Scientist: The target is a DUF7837 domain-containing protein from Haloferacales, possibly just one domain of it: MKLNDWMEGESHAPPSPLMTDSPPPLGHCPSCEREISAAWKLIEYDQADGDTGIFAECPSCEKVVKPE

The starting antibody Fv, with heavy (H:) and light (L:) chains each numbered sequentially, is: VH: EVQLLESGGGLVQPGGSLRLSCAASGFTFSDYSMSWVRQAPGKGLEWVSSIGSLGGLLYYADSVKGRFTISRDNSKNTLYLQMNSLRAEDTAVYYCARHGQSEEGSRTGLDVWGQGTTVTVSS VL: QAVLTQPASLSASPGASASLTCTLRSGFSVGDYGVYWYQQKPGSPPQYLLRYFDDSHKQQGSGVPSRFSGSKDASANAGILLISGLQSEDEADYYCMIRNDSNIVFGGGTKLTVL

Computed backbone of the complex, before any changes:
């Protein structure tokens, strides 16, 4: 099962807009180091340490990643 | 051979309903995200709706939200589009299309297309 | 205002090259999106040609000849499909597309005539 598949549910983050006037970037792709804009966010989740985690798609690699 | 075959098109009056089906073969259907794309006569391509490989992550174009419902039955290798409250501007050839997939499971562009089924909404 | 704009038509001679543009609306940056290209001949469904993000992130569709290639013109905010060595069978409609996880947008298409 791929990471994108486990996120299938209607309670995830709202659909991402295609516009570039979005909130601050999410971080960088761990594979290609590309900065990932908020338009590519897939899901937010609560981590055990109380911080918010994010999964996103890197638009260049087309991978589901945790931005760093 | 990877194949997608749409069915269920036809002539319907405005306000009517229609359900399209897309039979998939030649690949593991449950591994792939799917989309419907339509093309009005003499016009360009318009994305309609997408669905994730497990039946979640449902997305719709603004022009069809609240009227169309995408679904899939992975045990039957079939994608569906339920179209309600049909309007003249919904008249089009409706294509079933498969997304490619990346190594990490994100969907990519539409790499396999069916031949389409024609929907005509007319009085 | 359309998100992706393509010229309605383009003509070129056999053996020459055609450069098909796909311009993103103000507010979108072509550098942020993979640009997908599709070919459609009359009476047939579209067929996937290629994707171009940059030279390190590109993909040729299965069976698509290498004379089809993608690029970008950042100053024009445009994706580009280059078809070199034009053949009569390249006469078709060509669509660009961009996407994210939740949305897909096609350009209006360019009719390429080979004369």
């Amino acid at each position: 099962m791929k990471l994108n598949d486990w996120m299938e549910g209607e309670s995830h983050a709202p659909p991402s807009p295609l516009m570039t006037d979005s909130p601050p970037p999410l971080g960088h792709c761990p594979s290609c180091e590309r900065e990932i804009s908020a338009a590519w966010k897939l899901i937010e989740y609560d981590q055990a340490d109380g911080d918010t985690g994010i999964f996103a798609e890197c638009p260049s690699c087309e991978k589901v990643v945790k931005p760093e | 051979e990877v194949q997608l075959l749409e069915s269920g098109g036809g002539l319907v009056q405005p306000g009517g309903s229609l359900r399209l089906s897309c039979a998939a073969s030649g690949f593991t259907f449950s591994d792939y995200s799917m989309s419907w794309v339509r093309q009005a006569p003499g016009k360009g391509l318009e994305w309609v709706s997408s669905i994730g490989s497990l039946g979640g992550l449902l997305y719709y174009a603004d022009s069809v939200k609240g009227r169309f419902t995408i679904s899939r039955d992975n045990s039957k290798n079939t994608l569906y589009l339920q179209m309600n409250s049909l309007r003249a501007e919904d008249t089009a050839v409706y294509y079933c299309a498969r997304h490619g997939q990346s190594e990490e499971g994100s969907r990519t562009g539409l790499d396999v297309w069916g031949q389409g089924t024609t929907v005509t909404v007319s009085s | 205002q359309a998100v992706l704009t393509q010229p309605a038509s383009l003509s070129a001679s056999p053996g020459a090259s055609a450069s098909l543009t796909c311009t993103l609306r103000s507010g979108f940056s072509v550098g942020d999106y993979g640009v997908y290209w599709y070919q459609q001949k009359p009476g047939s469904p579209p067929q996937y040609l290629l994707r171009y993000f940059d030279d390190s992130h590109k993909q040729q569709g299965s069976g698509v000849p290498s004379r089809f290639s993608g690029s970008k013109d950042a100053s024009a905010n445009a994706g580009i499909l280059l078809i070199s060595g034009l053949q009569s069978e390249d006469e078709a409609d060509y669509y660009c597309m961009i996407r994210n996880d939740s949305n897909i947008v096609f350009g209006g298409g360019t009719k390429l005539t080979v004369l």

Colleague: The structures and binding effects, however plausible, are all computed rather than measured.

Scientist: What does L:N100I in CDR-L3 do?

Colleague: Predicted binding is weaker. A polar amide gives way to a branched hydrocarbon, but the starting design, our baseline, has no reliable pose, so there are no contacts to explain the drop.

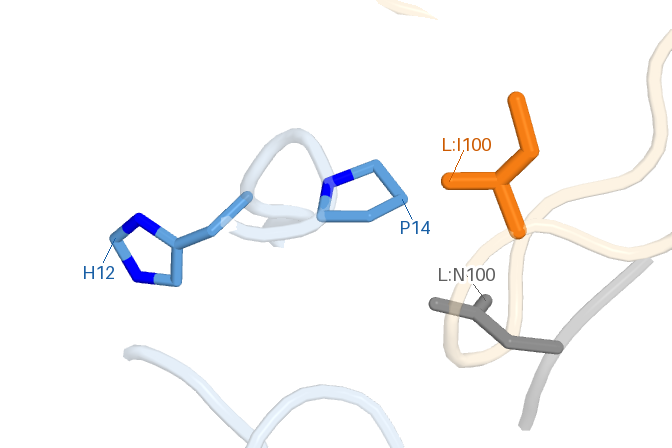
L:N100I, with the old side chain in gray, the new one in orange, and target residues H12 and P14 in blue. The close-ups each come from a single predicted structure, whose polar contacts are dashed; some don't hold up in repeat predictions, and the text doesn't count them.

Scientist: And H:T108N in CDR-H3?

Colleague: It comes out behind in the prediction. Asparagine stays polar but lacks threonine's hydroxyl and beta branch. Neither version is placed well enough to show which matters.

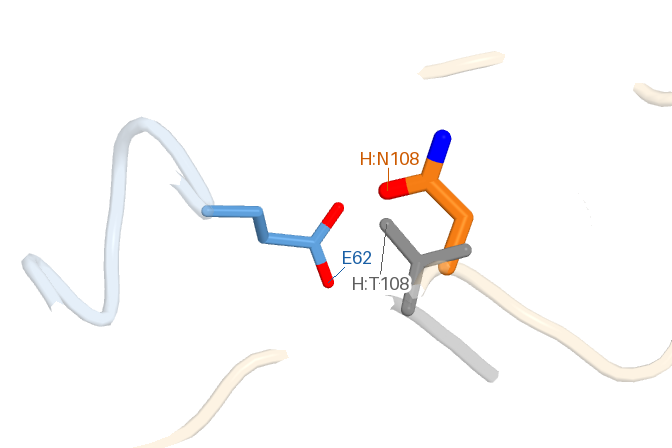
H:T108N, with target E62.

Scientist: What about L:R51N in the framework together with L:R99E in CDR-L3?

Colleague: The pair weakens predicted binding. Removing two positive charges and adding a negative one may suit this acidic target poorly, though that is an inference from sequence alone.

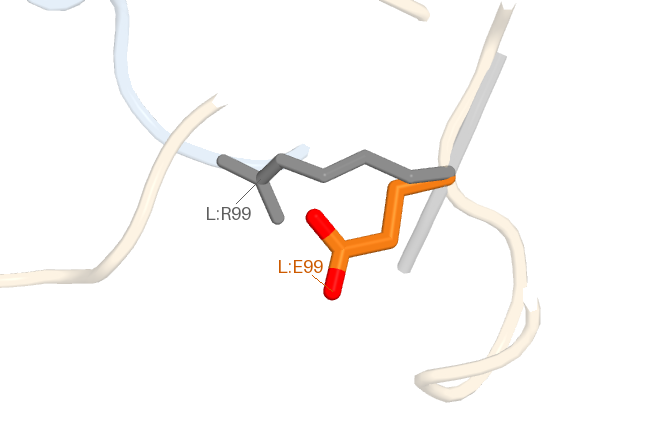
Close-up of L:R99E.

Scientist: How do H:E104D and H:S106G, both in CDR-H3, fare?

Colleague: They fall behind the baseline in the prediction. One shortens an acidic side chain, and the other removes a hydroxyl and frees the backbone. The pose is uncertain, and their effects can't be separated.

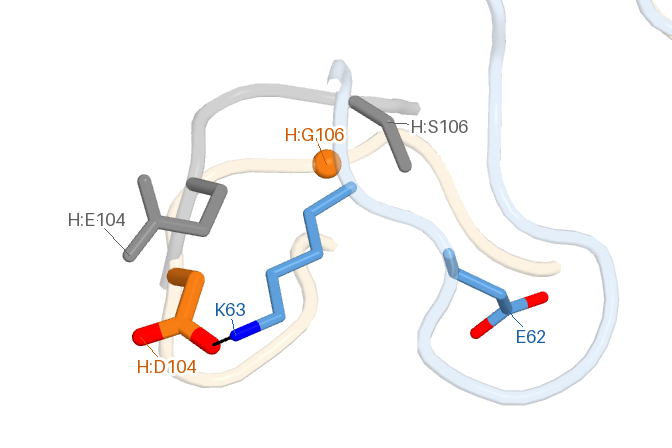
H:E104D and H:S106G, with target E62 and K63.

Scientist: Suppose CDR-L2 takes L:H57L.

Colleague: Binding is predicted to be weaker. Leucine offers neither histidine's ring nor its hydrogen bonding, but without a dependable pose the cause stays open.

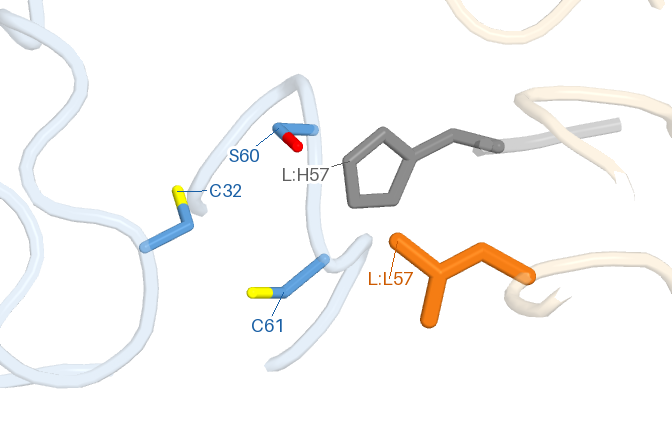
L:H57L, with target C32, S60 and C61.

Scientist: Back in CDR-L3, what does L:N100S give?

Colleague: Weaker predicted binding, again with no settled pose. A small polar residue and a hydrophobic one both trail asparagine, which suggests that its amide or its shape is useful.

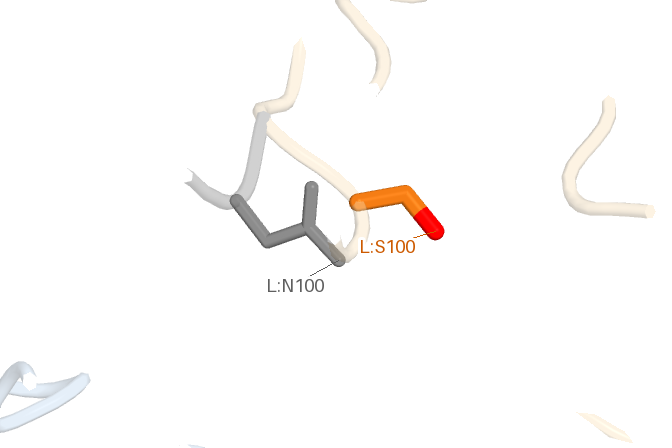
Close-up of L:N100S.

Scientist: And next door, L:R99S alone?

Colleague: The prediction puts it behind. This mutant removes the arginine without adding an acid, so the positive charge or long reach may itself matter. No trustworthy contacts are available to check that.

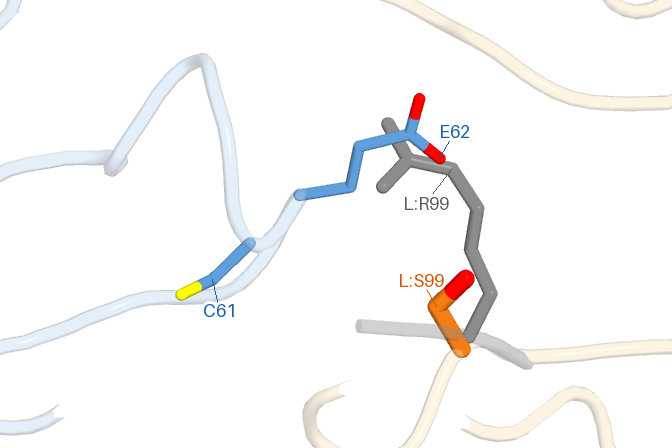
L:R99S, with target C61 and E62.

Scientist: What happens with H:G105D in CDR-H3 plus L:D32Y in CDR-L1?

Colleague: Predicted binding weakens. One loop trades a flexible glycine for an acid, and the other trades an acid for an aromatic ring. The binding geometry is unresolved, and either could be responsible.

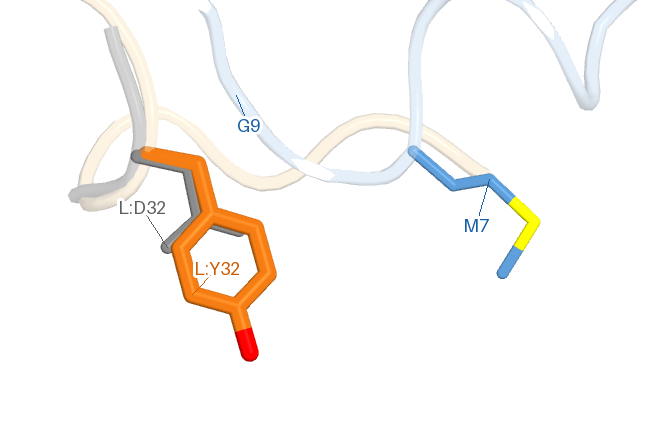
L:D32Y, with target M7 and G9.

Scientist: How about H:E104D paired with L:F53R in CDR-L2?

Colleague: That comes out behind in the prediction, with no clear pose to say why. Both mutants containing H:E104D lose ground, but each has a second substitution, here an aromatic ring exchanged for a positive charge.

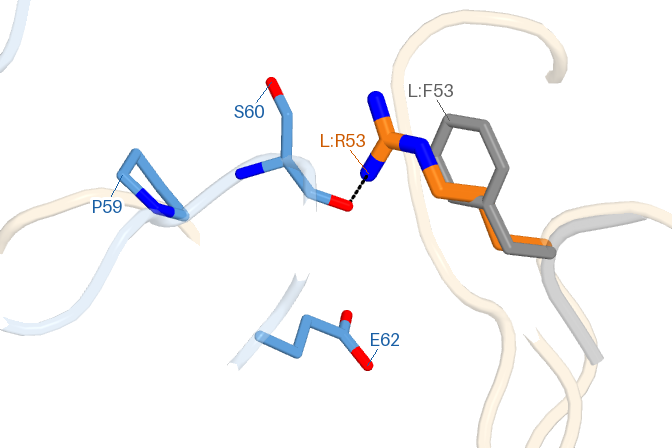
L:F53R, with target P59, S60 and E62.

Scientist: What does H:G55F in CDR-H2 do?

Colleague: Predicted binding is stronger, and this mutant becomes the baseline. The complex now has a credible pose, with H:F55 resting against target I43 and F55, both in strands. Glycine has no side chain to cover those hydrophobic residues, so the ring plausibly gives the antibody an anchor.

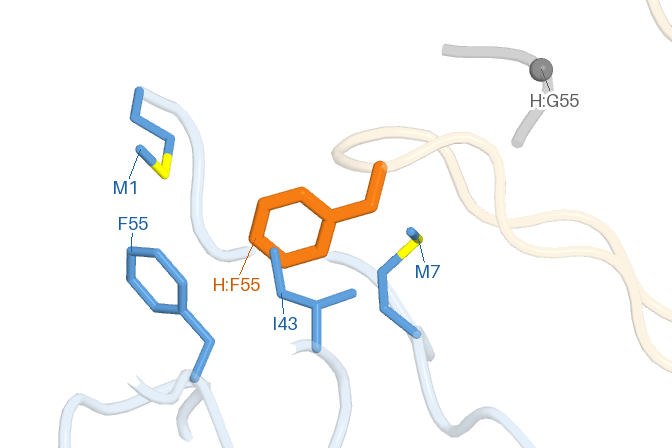
H:G55F, with target M1, M7, I43 and F55.

Scientist: From there, what about H:S33T in CDR-H1 with H:F55M?

Colleague: It lands far behind in the prediction, and the pose becomes unreliable. H:S33 has no consistent target contact in the baseline, whereas H:F55 covers target I43 and F55. Flexible methionine may be a poor stand-in for the flat ring, though H:S33T could contribute too.

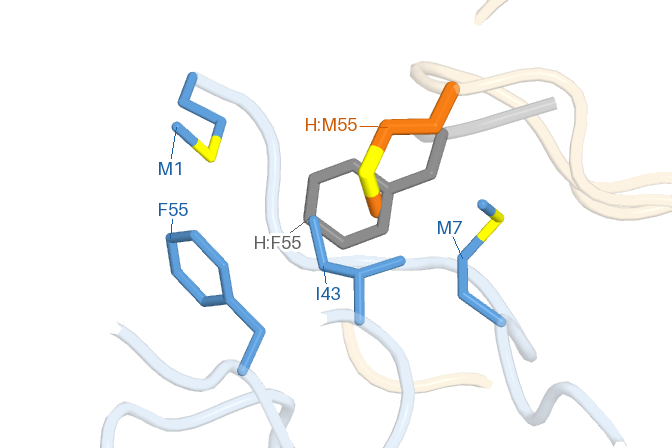
H:F55M, with target M1, M7, I43 and F55.

Scientist: And H:Q101Y with H:R107P, both in CDR-H3?

Colleague: Predicted binding is much weaker. In the baseline, H:Q101 makes no lasting contact and H:R107 only grazes target E57 and E62, while the mutant can't be placed with confidence. Proline removes a positive charge near those acids and restricts the backbone, and tyrosine adds bulk. Either might disturb the loop.

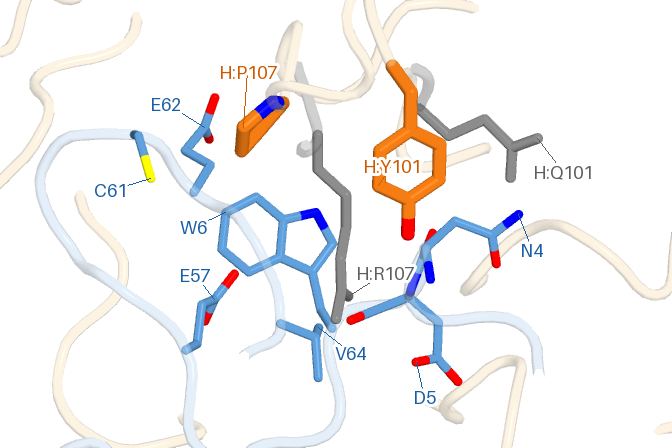
H:Q101Y and H:R107P, with target residues including W6, E57, E62 and V64.

Scientist: What does L:G31A in CDR-L1 change?

Colleague: Predicted binding is about the same, so the baseline keeps glycine. Either residue just brushes target R34. The pose shifts, with L:D32 losing its salt bridge to target R34 and L:D101 gaining contact with target L42, and those changes may roughly cancel.

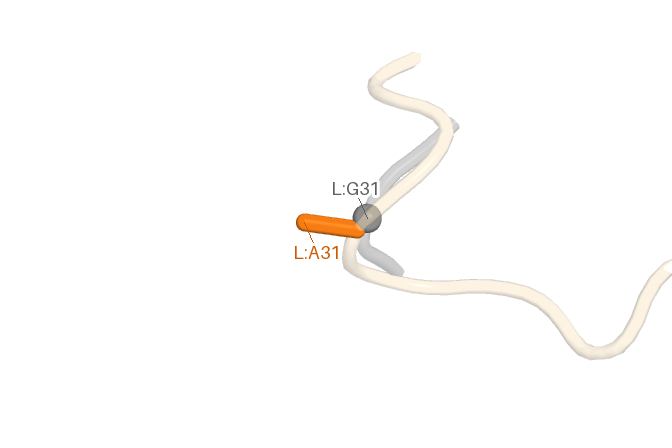
Close-up of L:G31A.

Scientist: How does H:F55M fare alongside H:S106T?

Colleague: The prediction ranks it far behind. The baseline has H:F55 against target I43 and F55, and H:S106 lightly touching target E62 and K63, but the mutant has no well-defined pose. Two large drops now share H:F55M, which points toward loss of the ring, although neither isolates it.

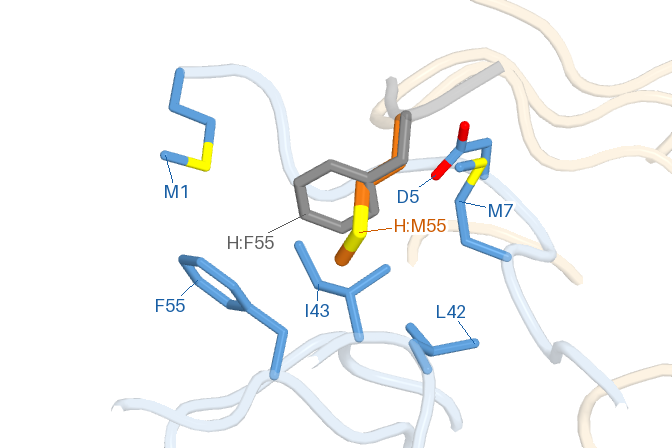
H:F55M, with target residues including L42, I43 and F55.

Scientist: What about H:R107G by itself?

Colleague: Binding is weaker in the prediction. Arginine's glancing contacts with target E57 and E62 disappear, glycine makes no steady replacement, and the pose moves. A positive charge near those acids seems useful even without close packing, which also fits the proline mutant.

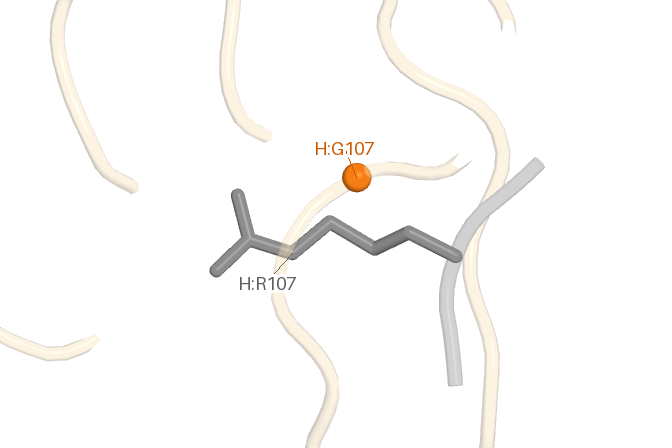
Close-up of H:R107G.

Scientist: And H:Q101T together with H:S106Y?

Colleague: They come out ahead in the prediction, and both join the baseline. Neither H:Q101 nor H:T101 holds a target contact. Where H:S106 skims target E62 and K63, H:Y106 lies against target V64 in a shifted pose and forms a backbone-to-backbone hydrogen bond with target E62. The ring may help seat the loop along that strand, but the threonine could also shape the loop, so the credit belongs to the pair.

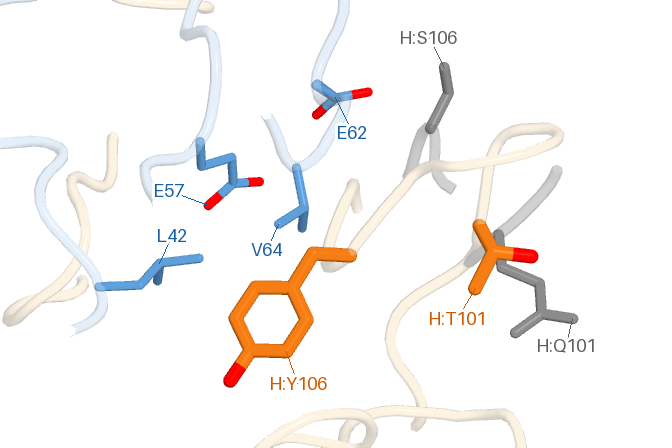
H:Q101T and H:S106Y, with target L42, E57, E62 and V64.

Scientist: What happens with L:D101A in CDR-L3?

Colleague: Predicted binding is much stronger, and the substitution is carried forward. Aspartate sits against target W40, K41 and L42. With alanine the pose adjusts, contact with target W40 remains, and the backbone hydrogen-bonds to the backbone of target A39. A small neutral side chain probably lets the two loops meet without the cost of burying a charge beside tryptophan.

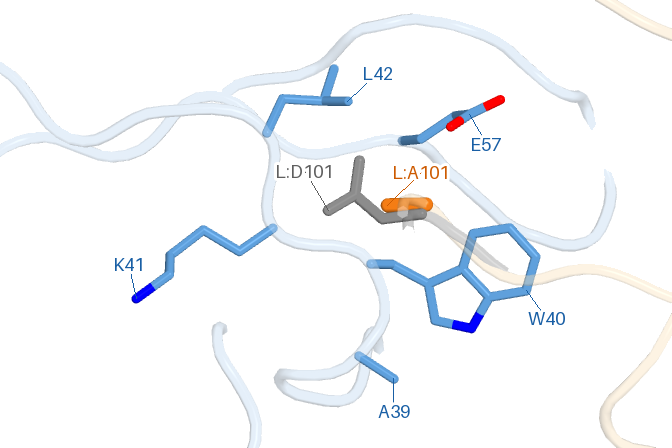
L:D101A, with target A39, W40, K41, L42 and E57.

Scientist: How about L:Y36V in CDR-L1?

Colleague: It comes out behind in the prediction, so tyrosine stays. L:Y36 hydrogen-bonds to target E62, while the shorter, nonpolar valine makes no stable contact. As the pose shifts, H:E104 loses its salt bridge to target K63, and H:Y106 loses its backbone bond to target E62 and its contact with target V64. H:Y106 instead leans on target C61 and E62, and H:R107 gains a backbone hydrogen bond to target E62, but these apparently don't compensate.

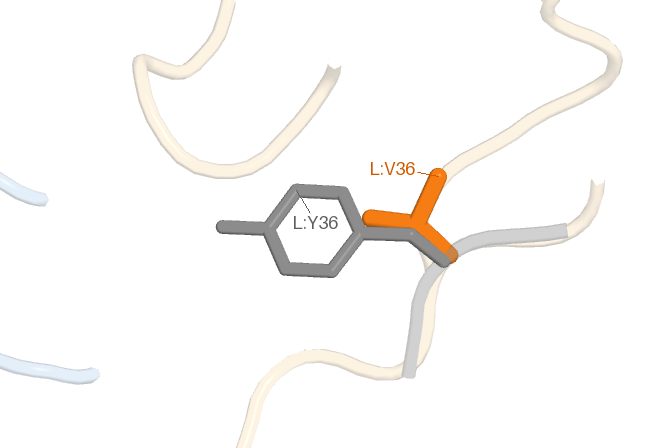
Close-up of L:Y36V.

Scientist: Which design is best overall?

Colleague: The one carrying H:G55F, H:Q101T, H:S106Y and L:D101A. It is far ahead of the start in the prediction and has a confidently modelled interface. Its sequence is: VH: EVQLLESGGGLVQPGGSLRLSCAASGFTFSDYSMSWVRQAPGKGLEWVSSIGSLFGLLYYADSVKGRFTISRDNSKNTLYLQMNSLRAEDTAVYYCARHGTSEEGYRTGLDVWGQGTTVTVSS VL: QAVLTQPASLSASPGASASLTCTLRSGFSVGDYGVYWYQQKPGSPPQYLLRYFDDSHKQQGSGVPSRFSGSKDASANAGILLISGLQSEDEADYYCMIRNASNIVFGGGTKLTVL

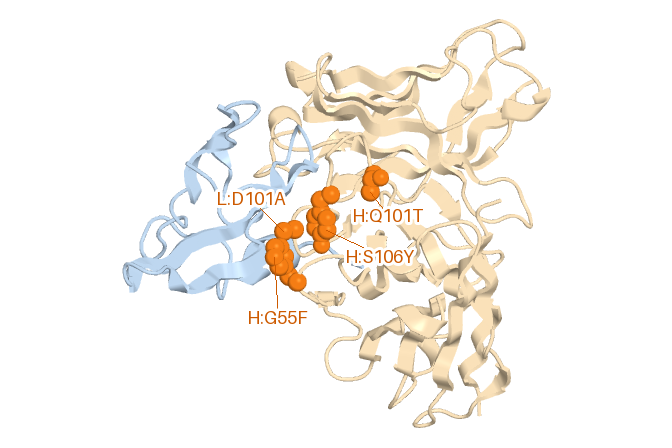
The final complex, with the target in pale blue, the binder in pale orange, and side chains that differ from the start as orange spheres.

Scientist: So what does this target want from a binder?

Colleague: The predictions favor hydrophobic cover for its strands. An aromatic ring at H:55 meets target L42, I43 and F55, with H:L57 alongside, while H:L54 and H:Y106 cover target V64.

They also favor positive charges and hydrogen-bond donors around target E57 and E62. In the final model, L:R99 forms salt bridges with both, H:R107 with the first and L:R51 with the second. L:Y36 and H:T108 add hydrogen bonds to target E62, and the acidic H:E104 pairs with target K63. Nearby, L:F53 and L:H57 lie against the target's P59 to C61 loop. These contacts may explain several early losses, though only in hindsight.

Beside target A39 and W40, the favored arrangement is a small neutral residue at L:101 with asparagine at L:100. That asparagine also joins L:F28, L:Y33 and other CDR-L3 residues around target W6.

The predictions argue against an acid at L:101, removing the arginines or hydroxyls that face the target's glutamates, and replacing L:N100 or L:H57 with the residues tried. At H:55, they disfavor glycine and probably methionine in place of the ring.